Substitutions in a nanobody against a DUF1285 domain-containing protein

Target, a bacterial DUF1285 domain-containing protein: MTETDTKDMAPCLIFIDKEGVWHHKGVEMVRRDFIRLFYQNMELDPDGCYVINWGGKPCYVEVEDTAFVVRNVHYVEDSKGEEDRFVLSLSDDTNEDLMPETLYVGDNNVMYCSVKNAVFPARFNRTAYYELVKHIEEKNDSYYLPVSGRDYEIKGISE

Starting nanobody binder, numbered sequentially along its chain: DVQLVESGGGSVQAGGSLRLSCAASGKTISDLVLGWFRQAPGKEREGVAAGSSIGDRRYYADSVKGRFTVSLDNAENTVYLQMNSLKPEDTALYYCAASTIYGAALFRPESYDYWGQGTQVTVSS

The two are predicted to dock like this:
């Protein structure tokens, strides 16, 4: 994030911690309807700044790691057994399919993916991580997620 | 590893067009996040355009929106920057950059591990 972007935009006075918990002026926000509305109006600019845009009056959000957090993972096969997928439960109270090609492990040894059509990074919490790891396979010191008839390499594990 | 080679730079009069190419080797561009950066004399390097095959996302700096277009050619393993309606202010050394990790800050140079050598674009009045 550049100094220019930060100086030109008012703060929302919102902080999202690494677990996806929202705070306003240091107090935890508990109104899920407001949180969902704010997520729906959230943008991530190419400089890495998180912005909530209300009526053309944007404000920036402080985010500890990622604004979206994967809270749970469910493995799903169709009734014919021909197609499988992982369904993510996200911190904005929505579900969507994992894009396995976006999986990686960061420098902090935390797993991430991209959500909302690859617009936002999402940190896996402990529960979601443990569910996904049940399906991860090791081959020749590399790790893969087998799904949809393909083995997807999980990048960054060797750090 | 990934190697990037830019081409297509040159001199053009204001209002003209150029198409930059970035040929990648070592990995397919479908597995990469690609960015175009530029640096004019006396200025900081800035993100110009970025995209990937995943999510079909394209991002452009405000100064180039509507004039520049990023496209990917998987068959040639090449990413293009089509630059139309060029202005003298577009004069810069243009760089192609790549990352294997889908991250958020696409216009921050720190998000990219692989860089081309750059190709000069000069736009005269």

All structures and outcomes here are computed predictions that have not been checked by measurement.

Trial 1 makes the substitutions A104G, A105R and R108S in the binder's CDR3 loop, and the result is a predicted loss. Binder A104 rests against target L44 and P121, and glycine, lacking the methyl group, gives up that contact. Serine likewise loses the packing of R108 on target D47. The new R105 lies against target D47 and G48 and hydrogen-bonds to the D47 backbone. Elsewhere, binder T100 gains contact with target K155, while binder G55 loses its backbone hydrogen bond to target N117. The lost contacts may outweigh the new ones, but no single substitution can be blamed. The starting design remains the template, the best design so far on which each trial is built.

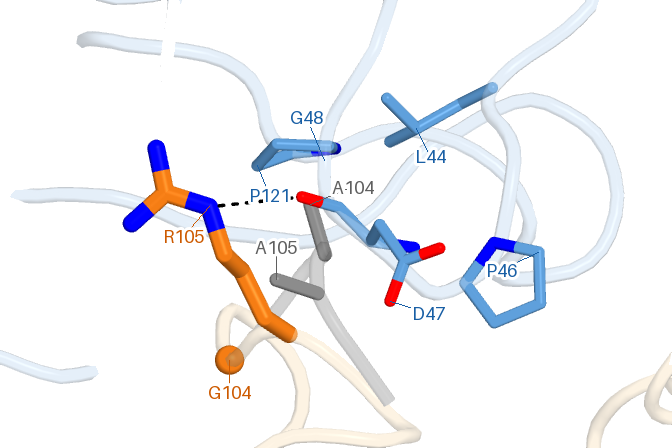
A105R and A104G beside target L44, P46, D47, G48 and P121, with old side chains in gray, new ones in orange and target residues in blue. Only one of the repeated predictions is pictured each time, with dashes for its possible hydrogen bonds; the discussion ignores those that don't recur across predictions.

Trial 2 makes A104H, and predicted affinity increases. Histidine keeps the alanine's contacts with target L44 and P121, extends to F120, and hydrogen-bonds to target S114 and the backbone of A118. This patch mixes nonpolar side chains with polar groups, which probably suits a flat ring whose nitrogens can form hydrogen bonds. The gain comes even though binder G55 loses its bond to target N117, binder R108 stops packing on target D47, and binder K27 approaches the like charge of target K155. H104 joins the template.

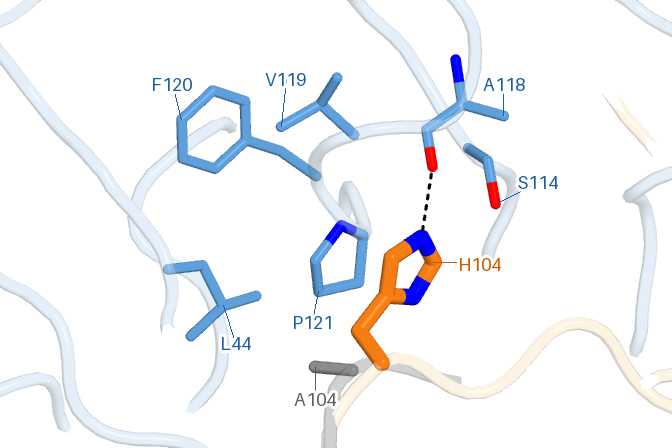
A104H among target L44, S114, A118, F120 and P121.

In trial 3, A105K is predicted to be advantageous. Like the alanine it replaces, the lysine only brushes target P46, D47 and G48, so its direct contacts do not explain the gain. Its positive charge may be favorable near the acidic D47. Indirect effects are also possible, since binder I54 picks up packing on target T102 and binder K27 is no longer close to target K155. K105 is carried forward.

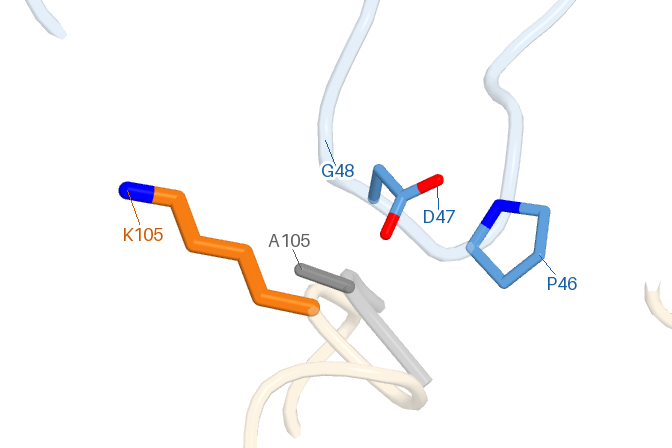
A105K beside target P46, D47 and G48.

Trial 4 restores the earlier alanine with H104A, giving a large predicted loss. Alanine still touches target L44 and P121, but the packing on F120 and the hydrogen bonds to S114 and the A118 backbone disappear. Reverting a substitution tests whether it still matters after its neighbors have changed, and here the result supports the inference that the histidine's extra contacts anchor the loop. The template keeps H104.

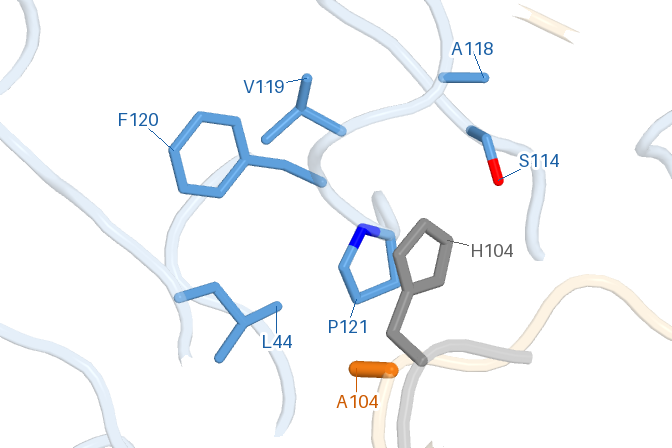
H104A among target L44, S114, A118, F120 and P121.

Trial 5 makes G55R in CDR2, and predicted affinity decreases sharply. Binder G55 sits in light contact with target N117 and A118. With arginine there, the complex cannot be modelled reliably, so there are no new contacts to interpret. A long side chain may not fit so near the target loop, or CDR2 may need a backbone shape that glycine adopts most easily. The glycine stays.

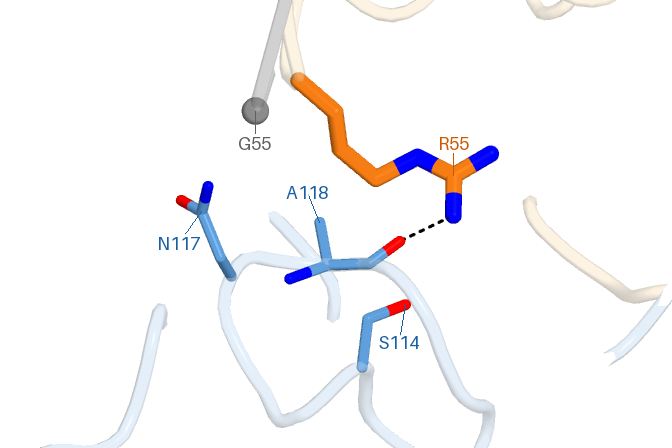
G55R near target S114, N117 and A118.

In trial 6, the CDR1 substitution D31S is predicted to be tolerated, performing about as well as the template. Neither aspartate nor serine makes lasting contact with the target, which is consistent with the removal of this charge having little effect. The template is unchanged.

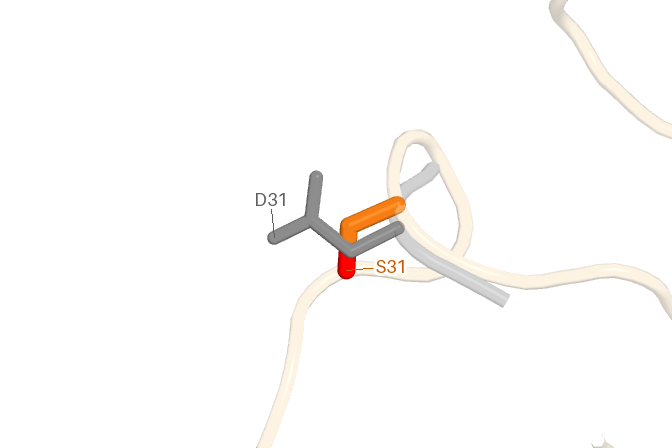
D31S, with no target residue near enough to be drawn.

Trial 7 returns to CDR3 with Y102H, which is predicted to be severely damaging. Binder Y102 lies against target T102, S114 and A118 and hydrogen-bonds to the A118 backbone, whereas the histidine variant has no dependable placement on the target. Histidine is shorter and more polar than tyrosine and may cover this surface poorly. A side chain that suits binder position 104 need not suit a nearby position, and this one is discarded.

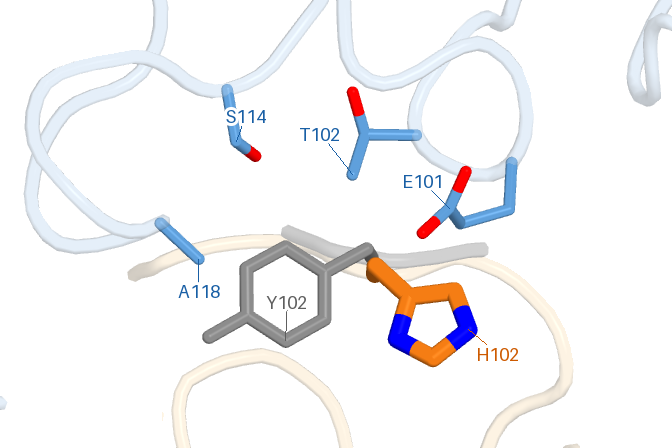
Y102H beside target E101, T102, S114 and A118.

Trial 8 combines Y59F, Y102F and F107Y, and the variant is far inferior by the score. In the template, binder Y59 and F107 both press against target P46, F107 also forms a backbone-to-backbone hydrogen bond with it, and binder Y102 bonds to the backbone of target A118. Each substitution merely removes or adds a hydroxyl group, yet together they leave the binding geometry uncertain. Conservative changes can be costly at an interface, although this trial cannot show which is responsible. None is kept.

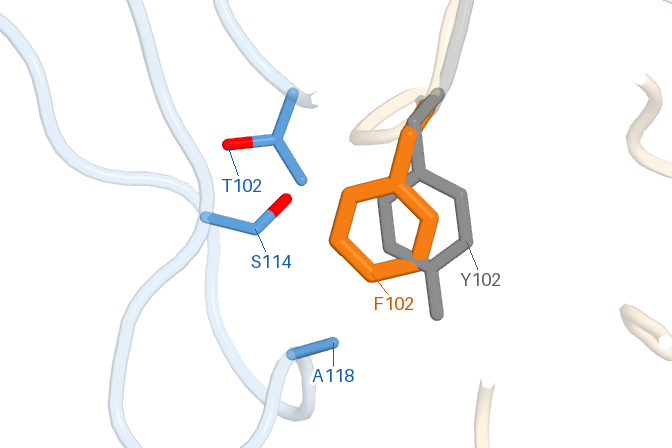
Y102F near target T102, S114 and A118, with the variant laid onto the template's pose.

Trial 9 makes Y102Q, and predicted affinity decreases. Glutamine still packs against target T102 but loses the tyrosine's contacts with S114 and A118, including the hydrogen bond. Binder R57 shifts from target V119 to A118, packing there and bonding to its backbone, which apparently does not compensate. Together with the histidine result, this suggests that a smaller, more polar side chain is a poor replacement at binder position 102. The template stays as it is.

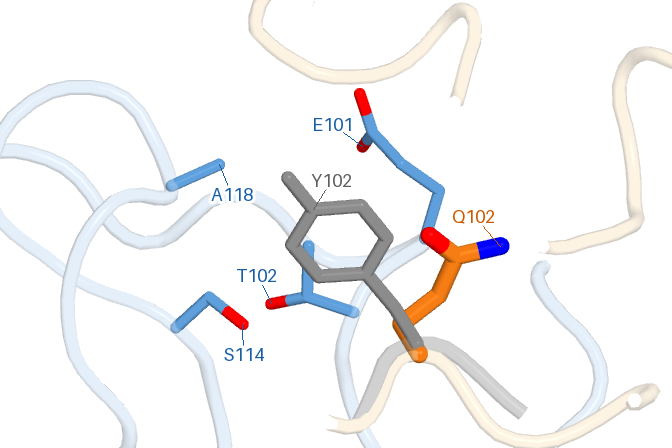
Y102Q beside target E101, T102, S114 and A118.

In trial 10, K105W brings a large predicted loss. The lysine only grazes target P46, D47 and G48, yet with tryptophan the model cannot settle on a bound arrangement. A broad, rigid ring may crowd this stretch of the target where a small or flexible side chain fits, and losing the positive charge may add to the cost. Light contact evidently does not mean that a position accepts anything. K105 is retained.

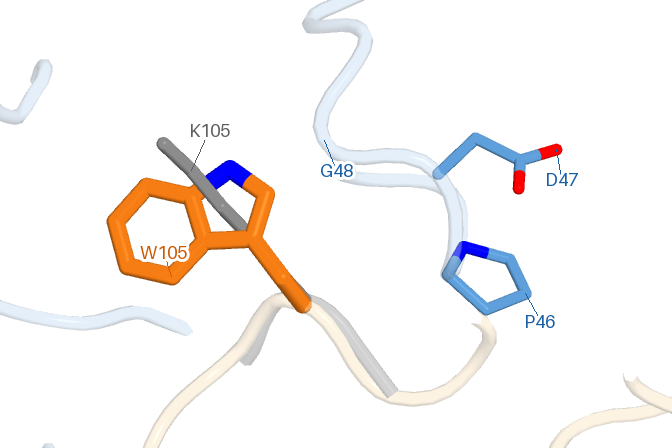
K105W beside target P46, D47 and G48.

Trial 11 makes D31S, R57K and Y102M together, for a predicted gain. Binder S31 now lightly touches target K155, and K57 only skims target V119, where the arginine was packed. Methionine keeps the contact with target T102 but gives up S114, A118 and the hydrogen bond, while binder D56 gains a hydrogen bond to target N117.

The tyrosine's hydrogen bond is therefore dispensable in this setting. Methionine and glutamine retain the same contact, so methionine's nonpolar character may be what separates them. That remains an inference: D31S was neutral alone, but neither R57K nor Y102M is isolated, and the new D56 bond could also contribute. All three substitutions enter the template.

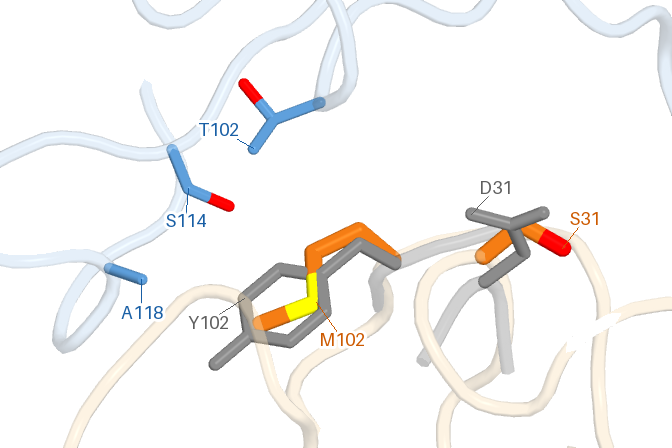
Y102M and D31S, with target T102, S114 and A118.

Trial 12 combines G55F, T100I and R108Y, and predicted affinity falls steeply. Beforehand, binder G55 lies lightly against target N117 and A118, binder T100 just reaches target K155, and binder R108 hydrogen-bonds to the backbone of target D47. Afterward, the modelled complex is too uncertain to read. Bulk at position 55 is a plausible cause given trial 5, but the other substitutions cannot be excluded. The set is dropped.

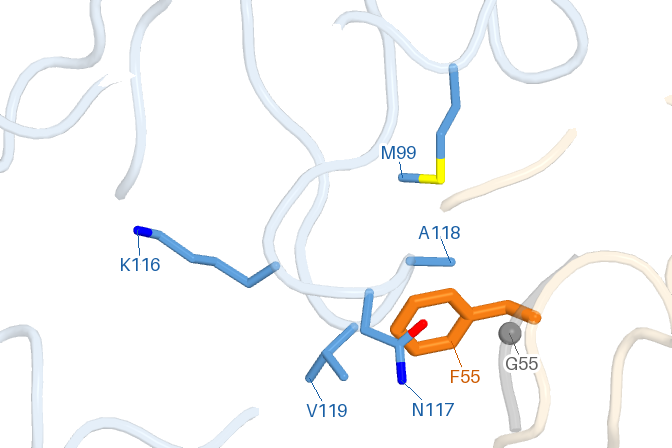
G55F near target M99, K116, N117, A118 and V119, with the variant laid onto the template's pose.

Trial 13, with S31N, R108Y and D113H, is inferior by the score. Asparagine loses the serine's faint contact with target K155, tyrosine packs on target D47 in place of the arginine's hydrogen bond, and histidine packs on target S158, where the aspartate only brushed S158 and E159. Binder I54, T100 and L106 gain packing on target A118, K155 and P46, respectively. However, binder I101 loses its packing on target K155, and binder H104 loses its bond to the backbone of target A118. The added packing may be worth less than the lost hydrogen bonds to the target's backbone. The template is retained.

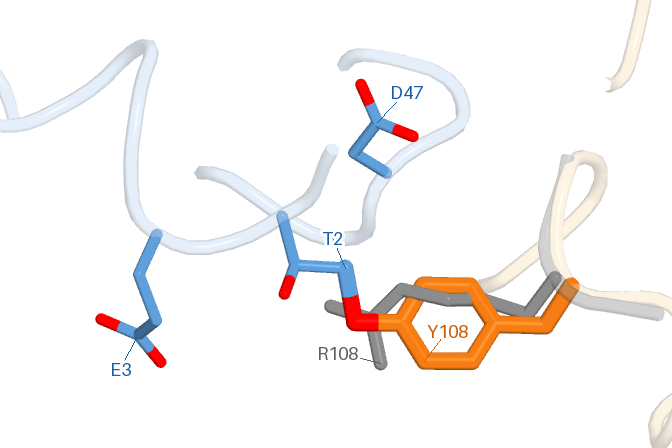
R108Y beside target T2, E3 and D47.

Trial 14 makes Y59M, F107W and R108V, a combination predicted to be highly damaging. The original residues converge on one target loop, with binder Y59 and F107 against target P46 and binder R108 bonded to the backbone of target D47. The variant yields no trustworthy bound structure. Aromatic rings often pack well on proline, so removing one and enlarging the other may spoil the fit, and a valine side chain cannot replace the arginine's hydrogen bond. These effects cannot be separated, and no substitution is kept.

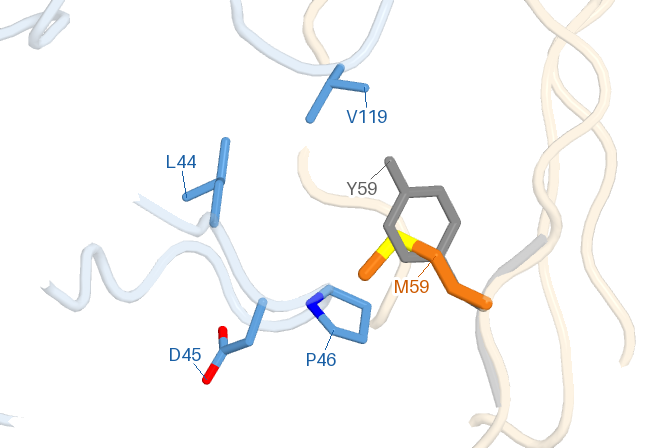
Y59M near target L44, D45, P46 and V119, with the variant laid onto the template's pose.

In trial 15, F107I, R108T and Y112R produce a large predicted loss. In the template, binder F107 and R108 hold target P46 and D47, while binder Y112 has no persistent target contact. The variant cannot be placed with confidence. A disturbed grip on that target loop is a reasonable guess, though Y112R might also alter the shape of CDR3 itself. The template does not change.

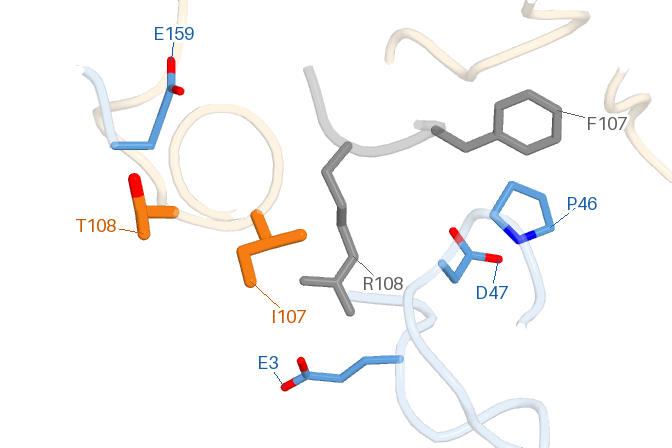
F107I and R108T near target E3, P46, D47 and E159, with the variant laid onto the template's pose.

Trial 16 makes P109M, and predicted affinity is essentially unchanged. Neither proline nor methionine steadily engages the target. Binder H104 gains packing on target S114, but this brings no clear benefit, and P109 is kept.

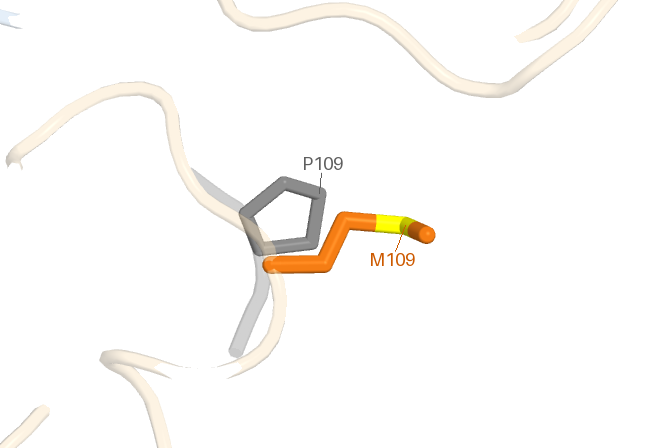
P109M, with no target residue near enough to be drawn.

The best design overall is the template from trial 11. It carries D31S, R57K, Y102M, A104H and A105K, is far superior to the starting design by the score, and has a confidently predicted interface.

Final binder: DVQLVESGGGSVQAGGSLRLSCAASGKTISSLVLGWFRQAPGKEREGVAAGSSIGDKRYYADSVKGRFTVSLDNAENTVYLQMNSLKPEDTALYYCAASTIMGHKLFRPESYDYWGQGTQVTVSS

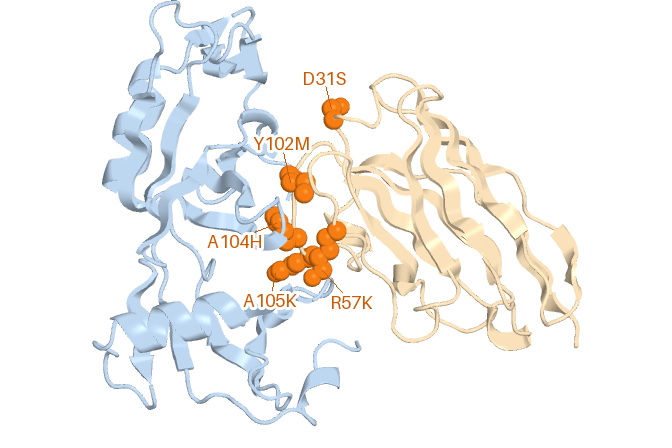
The whole final complex, with the target in pale blue, the binder in pale orange and the side chains that differ from the start as orange spheres.

Against this target, the predictions most clearly favor histidine at binder position 104, where it packs among target L44, F120 and P121 while hydrogen-bonding to S114 and the A118 backbone. They favor lysine at 105 over alanine, and a side chain with substantial nonpolar surface at 102, such as methionine or tyrosine, against target T102. Around target P46 and D47, they favor keeping binder Y59, F107 and R108, along with the backbone hydrogen bonds from binder L106 and F107, although the evidence there comes from combined substitutions. The rest of the interface is carried by binder I54 on target E101 and T102, binder D56 bonded to target N117, and binder I101 on target Y104 and K155, none of which is varied here.

The predictions disfavor shrinking H104 to alanine, placing histidine or glutamine at 102, placing tryptophan at 105, and replacing G55 with a large side chain. Binder positions 31 and 109 appear more forgiving, accepting serine and methionine, respectively, with little predicted effect.